# Designing a minibinder for a Chengkuizengella EAL domain-containing protein

Target sequence: MNELLCRPDNVSVAEYFNVSDTIELWHREEIIFKKATEYQSEIPINVNITISSLPFFMNMNYSWNGGLELVEWAQNSEYVQDIKEYIHQLKRRGFMVWIDDLVEDEWWRWKDIDVTGFKVKYQDIQNNKPFLNELKKCNKPIIVEQIEKLSEKETVQRFGIPLAQGFLFDSIYQ

Starting binder: DDDDDDDVFFINLIFRDPDDDGDIVIIIIPIKVTPDGKVEEIDETTFDDDDDEAAALRRANQIVSFDDN

Here is the predicted structure of the unmutated complex.
């Protein structure tokens, strides 16, 4: 599986999605969901969605081979009251549901929710064995992000985590 | 450089998928987003073997498994 990336030509991806109006943000994300639905990839793709866009997404019939990565921009995502039910419904629709950029301070929110798996940055687990042990206890897939060096790959392997993503694994290693 | 498009966005959707021959390629779907929120689709592009595949694959991050049987 791989991540579907949005790369604007003239602005950074952070600038493109830095929109305070949740309806405008939804429209920018919806373009991507329409294309994923039209394309119907053979390899599973994970498409990013802001948590505040979940209520809008639930009203639409978009579908593709793969899943969603729940992201949190600096917005009011904590006010999405029905997050557990939305995730349940997404999985019923055939989507994988991943938590992106999971940090220890937010582990309490996700540990008891039936997500498909978690994505964590290498730097957030490399020196935090208690958090690593908590993640492994959930028996869900863990993807370690931002692996840039062979030594980091070797460290993740020693952790017993089989999935990774990062510049080390880009085309220069095919 | 598009100096006439200050109020539009051009975005690229980038991922990996097999081509008709089963070879894994990088798919790039360029999209023009107009000021009134309408989307104008631009024809999708694939990298052929002559492109700098390394740079393109860095953009389409692949999740790698390195556990084997």
């Amino acid at each position: 599986m791989n991540e579907l990336l949005c790369r604007p030509d003239n602005v950074s991806v952070a600038e493109y999605f830095n929109v305070s109006d949740t309806i405008e943000l939804w429209h920018r994300e919806e373009i991507i969901f329409k294309k994923a639905t039209e394309y119907q990839s053979e390899i599973p793709i994970n498409v990013n969605i802001t948590i505040s866009s979940l209520p809008f997404f639930m009203n639409m019939n978009y579908s593709w081979n793969g899943g969603l990565e729940l992201v949190e921009w600096a917005q009011n995502s904590e006010y999405v009251q029905d997050i557990k039910e939305y995730i349940h419904q997404l999985k019923r629709r055939g989507f994988m549901v991943w938590i992106d950029d999971l940090v220890e301070d937010e582990w309490w929110r996700w540990k008891d929710i039936d997500v498909t798996g978690f994505k964590v940055k290498y730097q957030d687990i490399q020196n935090n064995k208690p958090f690593l042990n908590e993640l492994k206890k959930c028996n869900k897939p863990i993807i370690v992000e931002q692996i840039e060096k062979l030594s980091e790959k070797e460290t993740v392997q020693r952790f017993g985590i089989p999935l990774a993503q990062g510049f080390l694994f880009d085309s220069i290693y095919q | 450089d598009d100096d006439d498009d200050d109020d539009v966005f051009f975005i690229n959707l980038i991922f990996r998928d097999p081509d008709d021959d089963g070879d894994i390629v990088i798919i790039i779907i360029p999209i023009k987003v107009t000021p009134d929120g309408k989307v104008e689709e631009i024809d999708e592009t694939t990298f052929d073997d002559d492109d700098d595949e390394a740079a393109a694959l860095r953009r389409a991050n692949q999740i790698v498994s390195f556990d084997d049987n």

All structures and outcomes here are computed, with a model judging each interface, rather than measured.

## The binder's strands

Round 1. What does Asp17Glu/Ile27Leu/Ile31Leu do to the starting template?

Prediction: Predicted affinity falls, and the template stays. In the binder's first strand, Asp17 hydrogen-bonds to the target backbone at Glu42 and Ile43. The longer glutamate trades those bonds for one to target Tyr39, suggesting that reach matters here. In the second strand, Leu27 still meets target Tyr39, but Leu31 only grazes the target's Ile31.

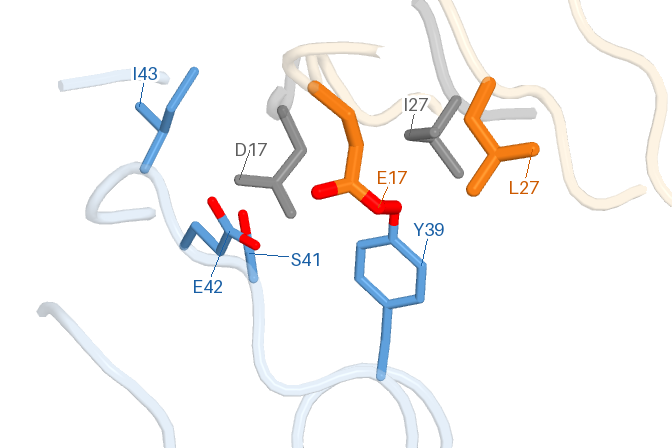
Asp17Glu/Ile27Leu near target Tyr39, Ser41, Glu42 and Ile43, with old side chains gray, new ones orange and target residues blue. Each close-up shows one of several predicted models, with close polar atoms joined by dashes; some don't hold up in repeat predictions, and the text doesn't count them.

Round 2. How does Phe15Asn/Asp17Asn/Ala55Leu fare?

Prediction: It is far inferior by the score, with no reliable placement on the target. Binder Phe15 normally rests against target Leu4, Tyr39 and Ile45, a greasy patch that a small polar asparagine probably cannot cover. Asp17 also loses its charge, while Ala55 has no lasting contact to lose.

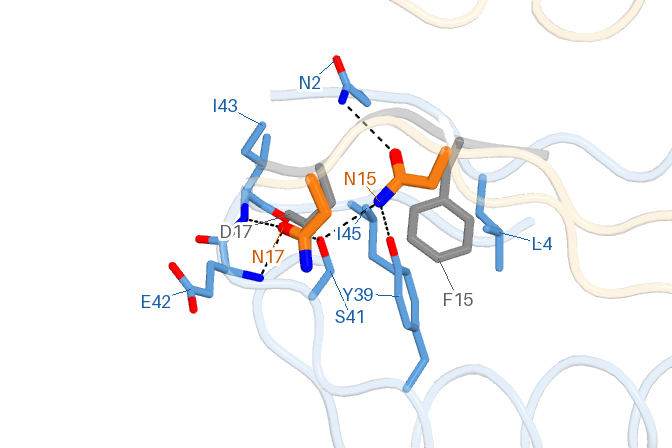
Phe15Asn/Asp17Asn near target Leu4, Tyr39, Glu42, Ile43 and Ile45.

Round 3. What follows from Leu13Asp/Ile24Leu/Arg58Asp?

Prediction: Binding is much less likely, by the model, which cannot settle on a complex. Binder Leu13 nestles among target Leu4, Cys6, Ile32 and Lys35, and burying a carboxylate there is probably costly. The swap at helix position 58 also puts negative charge near target Asp170.

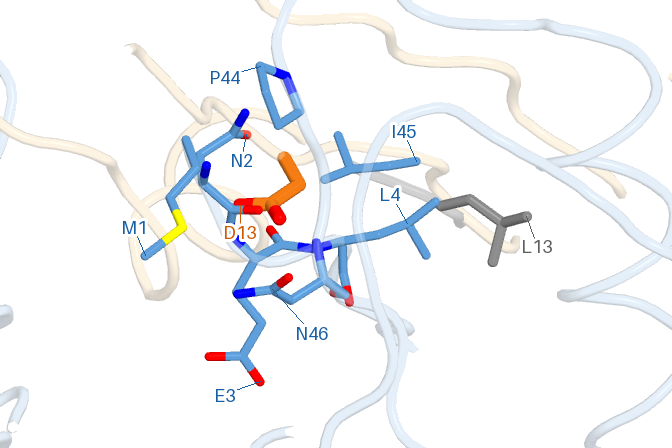
Leu13Asp, laid onto the template's pose, near target Glu3, Leu4 and Ile45.

## The tail loop and the first strand

Round 4. How does Arg58Ala/Ala60Gly/Phe66Leu compare with the template?

Prediction: It is predicted to boost binding and becomes the template. In the binder's tail loop, Gly60 forms backbone hydrogen bonds with target Gln165 and Asp170, perhaps because glycine can bend in ways alanine cannot. Leu66 keeps the phenylalanine's contacts with target Lys153, Val156, Gln157, Pro162, Ala164 and Phe169, adding a backbone hydrogen bond to Gln157. Ala58 remains peripheral, while binder Arg59 gains contact with target Phe167. No single swap can be credited.

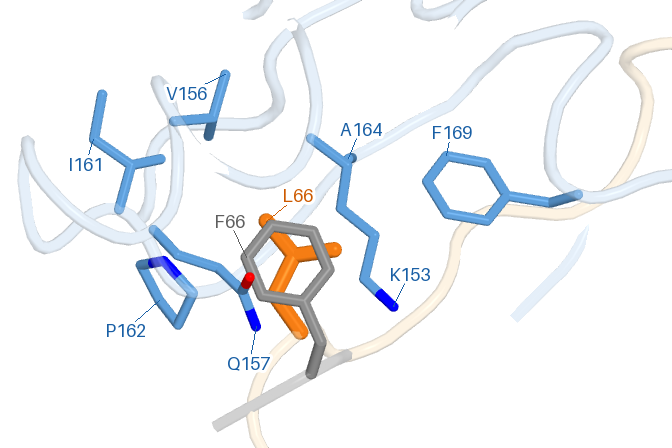
Phe66Leu among target Lys153, Val156, Gln157, Pro162, Ala164 and Phe169.

Round 5. What is the effect of Ile11Leu/Phe15Met/Asp17Lys/Glu44Tyr?

Prediction: The set is predicted to be damaging. Lys17 loses the aspartate's hydrogen bonds to the target backbone, a plausible cause. Leu11 keeps target Pro8 and Tyr16 but lets go of Cys6. Met15 still reaches target Leu4 and Tyr39, whereas Tyr44 finds no steady partner.

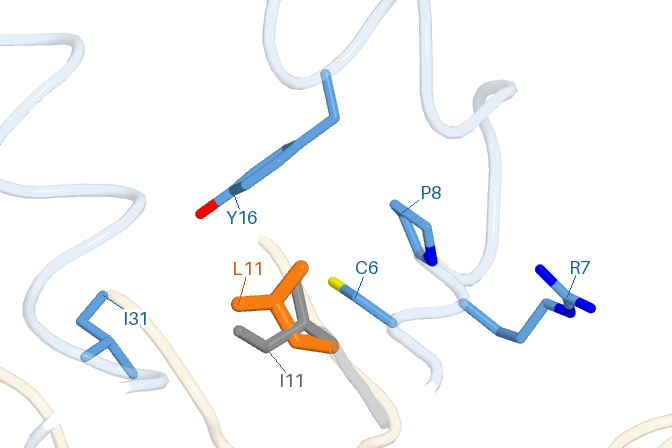
Ile11Leu near target Cys6, Pro8 and Tyr16.

Round 6. Where does Phe9Ile/Arg59Lys/Ser65Leu leave predicted binding?

Prediction: The swaps are predicted to be tolerated, with no clear change, so the template stays. Ile9 keeps target Tyr16 but loses Arg28. Lys59 lies against target Phe167 and Asp170 as arginine does, and Leu65 sits closer than serine to target Pro162 and Leu163. Small gains and losses may cancel.

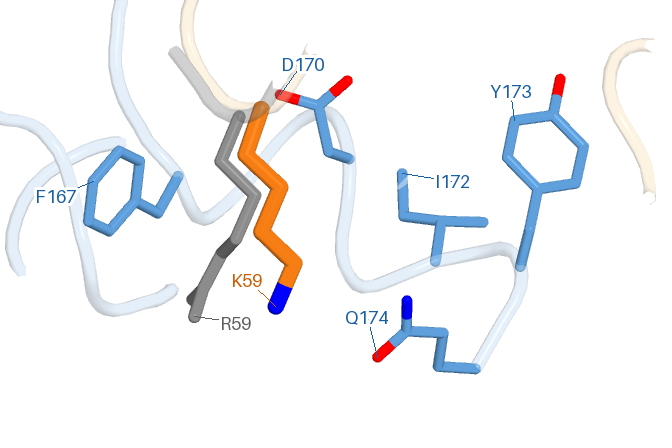
Arg59Lys beside target Phe167 and Asp170.

Round 7. What happens with Ile11Leu/Arg16Tyr/Val33Phe/Glu44Tyr?

Prediction: Predicted affinity falls steeply, and no dependable complex emerges. Leu11 and Tyr44 still allow a complex in round 5, so suspicion turns to the other swaps or the combination. Tyr16 cannot replace the binder arginine's salt bridge with target Asp170, and Phe33 may be too bulky where valine meets target Ile31.

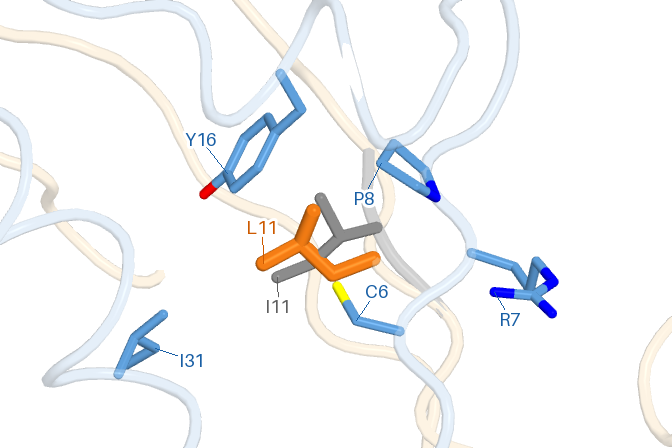
Ile11Leu near target Cys6, Pro8, Tyr16 and Ile31.

Round 8. How does the model rate Phe9Gln/Arg16Tyr/Asp49Ser/Ala55Tyr?

Prediction: It is inferior by the score. The binder's Tyr16 loses both the salt bridge to target Asp170 and a backbone hydrogen bond to target Asn2. Gln9, like Ile9, keeps target Tyr16 without Arg28, but is polar and may suit the ring less well. Ser49 sits clear of the target. Tyr55's new contacts with target Asp170 and Tyr173 apparently do not compensate.

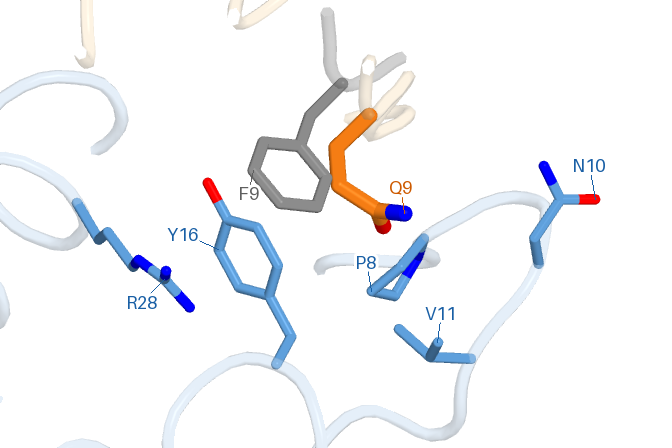
Phe9Gln near target Tyr16 and Arg28.

Round 9. What comes of Phe10Val/Ile14Thr/Phe15Glu/Gln62Leu?

Prediction: It is predicted to diminish binding greatly. Val10 and Thr14 preserve backbone pairing with target Asp9 and Leu5, though Thr14 loses contact with target Arg7. Glu15 hydrogen-bonds to target Tyr39 and Ser41 but abandons Leu4, probably a poor exchange for nonpolar cover. Leu62 cannot make glutamine's hydrogen bond to the backbone of target Phe169.

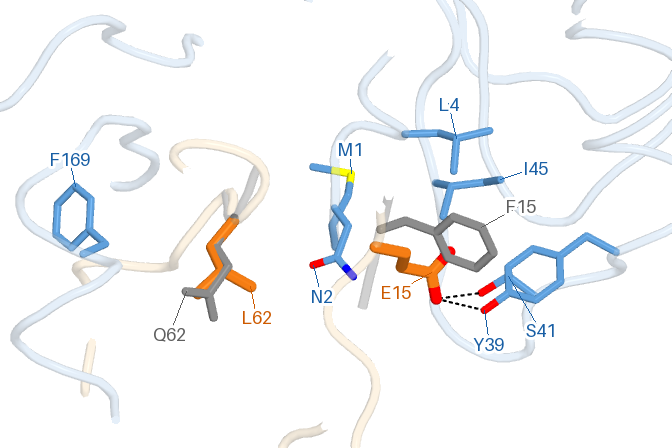
Phe15Glu/Gln62Leu near target Asn2, Leu4, Tyr39, Ser41 and Phe169.

## The loops and the strand contacts

Round 10. What does Glu41Leu/Asp49Ser/Asn61His/Leu66Pro do?

Prediction: Predicted affinity drops sharply, leaving no trustworthy pose. Proline lacks an amide hydrogen, so it could disrupt position 66's backbone pairing with target Pro162. Leu41 cannot form glutamate's salt bridge to target Lys35, and His61 replaces an asparagine fitted against target Asn2, Glu3 and Leu5. Any of these could contribute.

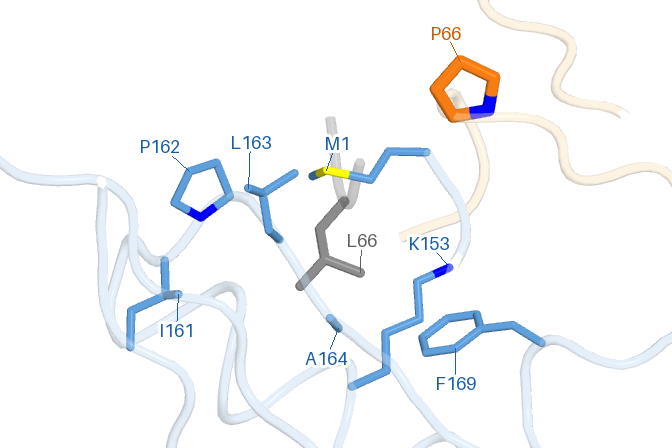
Leu66Pro, laid onto the template's pose, near target Lys153, Pro162, Ala164 and Phe169.

Round 11. How does Ile11Glu/Phe15Met/Ala56Glu perform?

Prediction: This variant is far less likely to bind, by the model, and cannot be placed with confidence. Glu11 brings charge to the largely nonpolar site formed by target Cys6, Pro8 and Tyr16. It is the likeliest cause, since Met15 keeps its contacts in round 5 and binder Ala56 makes no steady ones.

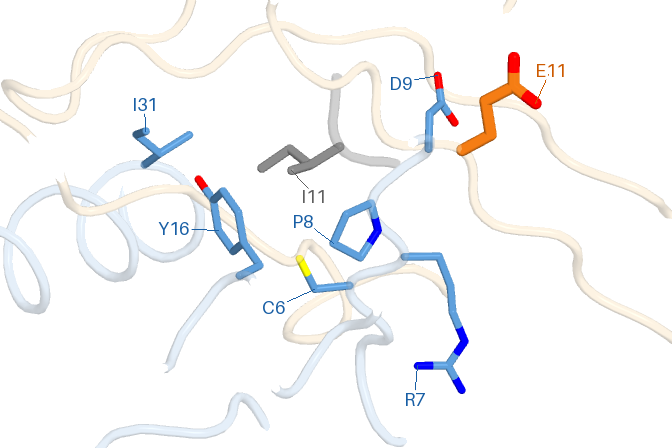
Ile11Glu, laid onto the template's pose, near target Cys6, Pro8 and Tyr16.

Round 12. What results from Ile24Phe/Val39Met/Gly60Tyr?

Prediction: The set is predicted to be very damaging, and the binder shifts. Tyr60 leans on target Leu5, losing glycine's hydrogen bonds to target Gln165 and Asp170. Binder Arg59 leaves its partners, and binder Asn61 stops pairing with target Glu3, suggesting that the loop cannot accommodate the ring. Phe24 now meets target Phe167, and Met39 adds target Lys34 to its Ile31 contact.

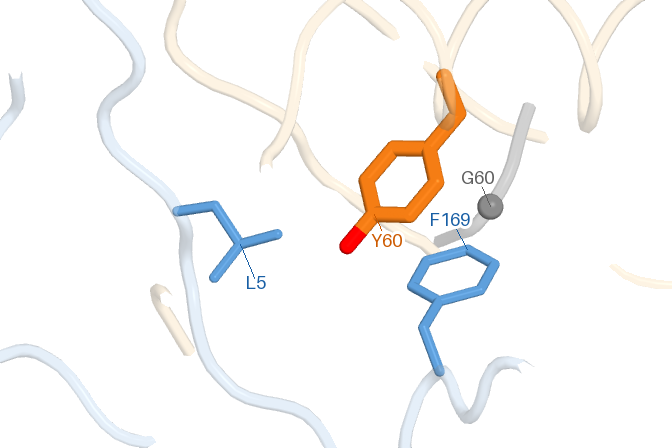
Gly60Tyr near target Leu5 and Phe169, with the old binder laid onto the new pose.

Round 13. How does Ile14Leu/Ile29Thr/Val39Trp/Glu41Asp measure up?

Prediction: It is far inferior by the score, with no convincing complex. Trp39 may crowd target Ile31, which valine touches. Thr29 and the shorter Asp41 may weaken the hold on target Lys35, while Leu14 removes a strand-favoring branched side chain beside target Leu5. These possibilities cannot be separated.

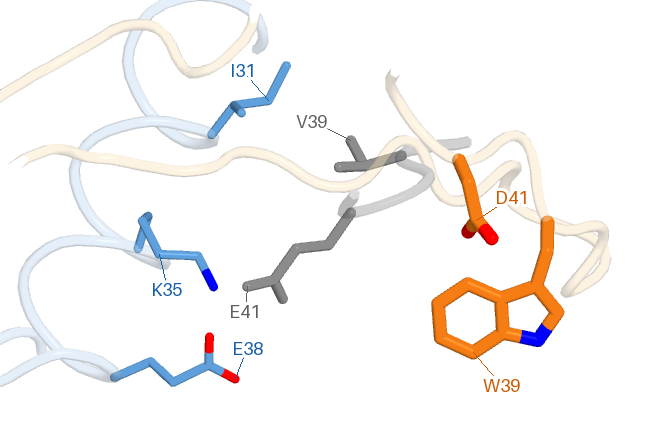
Glu41Asp/Val39Trp, laid onto the template's pose, near target Ile31, Lys35 and Glu38.

Round 14. What is expected of Arg59Lys/Asn61Tyr/Leu66Asn?

Prediction: Predicted affinity falls heavily, and the binder's position becomes uncertain. Lys59 belongs to the tolerated set in round 6, which points toward the other two swaps. Asn66 puts a polar group where leucine and phenylalanine both fit against target Val156, Ala164 and Phe169. Tyr61 may be too large for asparagine's place beside target Glu3.

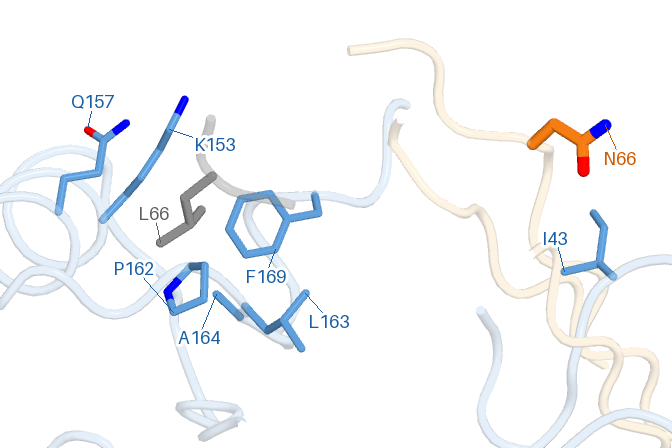
Leu66Asn, laid onto the template's pose, near target Lys153, Gln157, Pro162, Ala164 and Phe169.

## The rim of the interface

Round 15. What does Ile14Val/Glu44Leu/Asn69Leu bring?

Prediction: Predicted affinity rises, and this becomes the template. Val14 retains backbone pairing with target Leu5 and contact with Arg7. Loop residue Leu44 settles against target Tyr39, which glutamate only brushes and tyrosine misses in round 5, so added nonpolar contact may help. Leu69 just reaches target Lys153. The gain comes despite binder Arg16 losing its salt bridge.

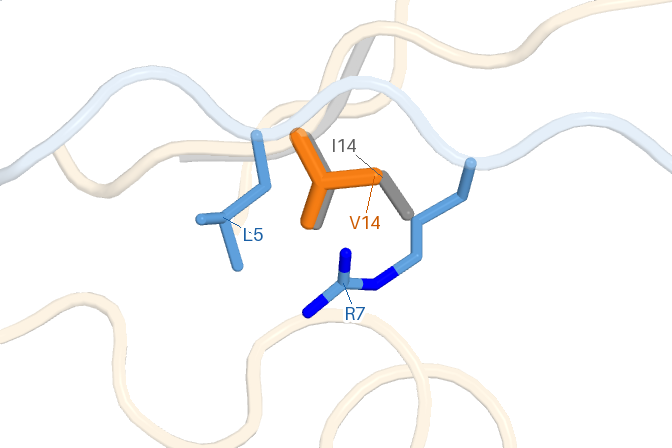
Ile14Val beside target Leu5 and Arg7.

Round 16. How does Pro18Arg/Val33Ile/Thr45Arg/Ser65Asn fare?

Prediction: The swaps are predicted to be advantageous and are carried forward. Arg18 lies against target Glu42 and Ile43 as proline does, Ile33 keeps target Ile31, and Asn65 rests more closely on target Leu163. Arg45 has no steady contact. Added positive charge might suit the acidic target residues nearby, but the contacts do not clearly explain the gain.

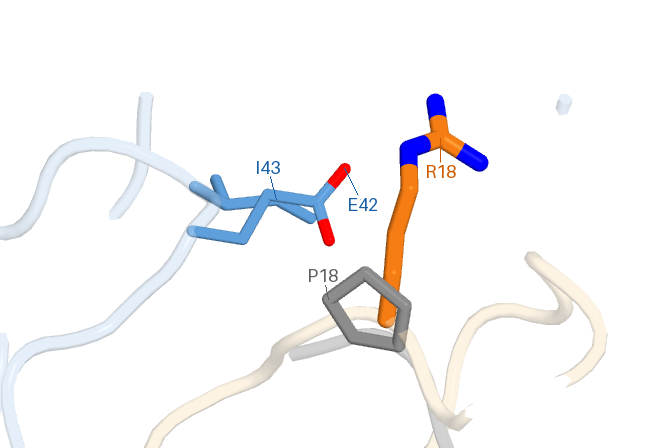
Pro18Arg beside target Glu42 and Ile43.

Round 17. What does Arg16Tyr/Val39Ala/Arg59Lys change?

Prediction: It is predicted to diminish binding, so the template stays. Binder Arg59 now forms a salt bridge with target Asp170, which Lys59 loses. That bridge is absent in round 6, perhaps explaining why lysine is tolerated there. The binder's Tyr16 keeps the backbone bond to target Asn2 and Ala39 still touches target Ile31, but binder Gln62 loses its hydrogen bond to target Phe169.

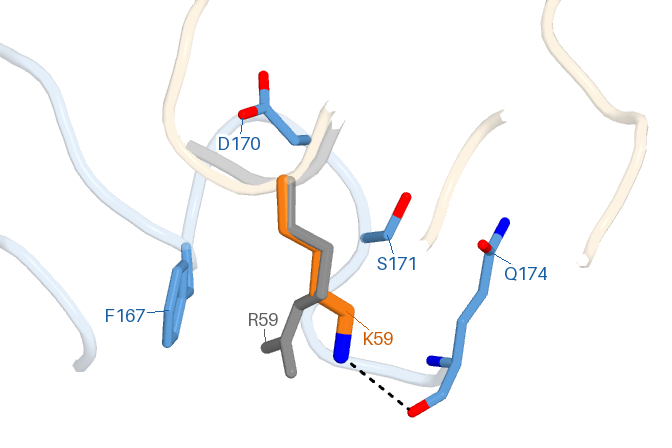
Arg59Lys near target Phe167 and Asp170.

## What this target wants from a binder

The best design comes from round 16. It combines the swaps of rounds 4, 15 and 16, has a confidently modelled interface and is far superior to the start by the score.

Its sequence: DDDDDDDVFFINLVFRDRDDDGDIVIIIIPIKITPDGKVEEIDLRTFDDDDDEAAALARGNQIVNLDDL

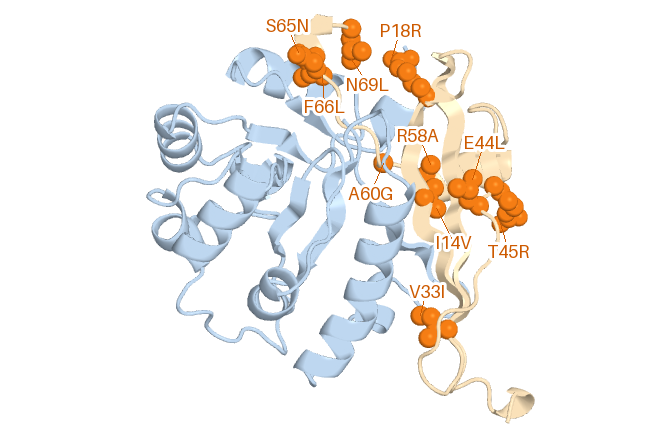
The whole final complex, with the target pale blue, the binder pale orange and side chains that differ from the start as orange spheres.

Because swaps come in groups, the preferences at single positions are inferences. The predictions favor two stretches of backbone pairing: binder positions 10, 12 and 14 with target Asp9, Arg7 and Leu5, and binder positions 61, 63, 64 and 66 with target Glu3, Met1, Ala164 and Pro162.

On the binder's strands, they favor nonpolar Ile11, Leu13 and Phe15, short acidic Asp17 to bond with the target backbone, and modest aliphatic side chains facing target Ile31. In its loops, they favor Glu41 against target Lys35, Leu44 against target Tyr39 and Arg59 against target Asp170. The tail does best with flexible Gly60, hydrogen-bonding Asn61 and Gln62, and nonpolar Leu66.

The predictions discourage charged or polar side chains at binder positions 11, 13, 15 and 66, longer ones at 17, and proline at 66. Rings at 33, 39, 60 and 61 appear only in much poorer variants, and every variant with tyrosine in place of Arg16 also falls behind its template.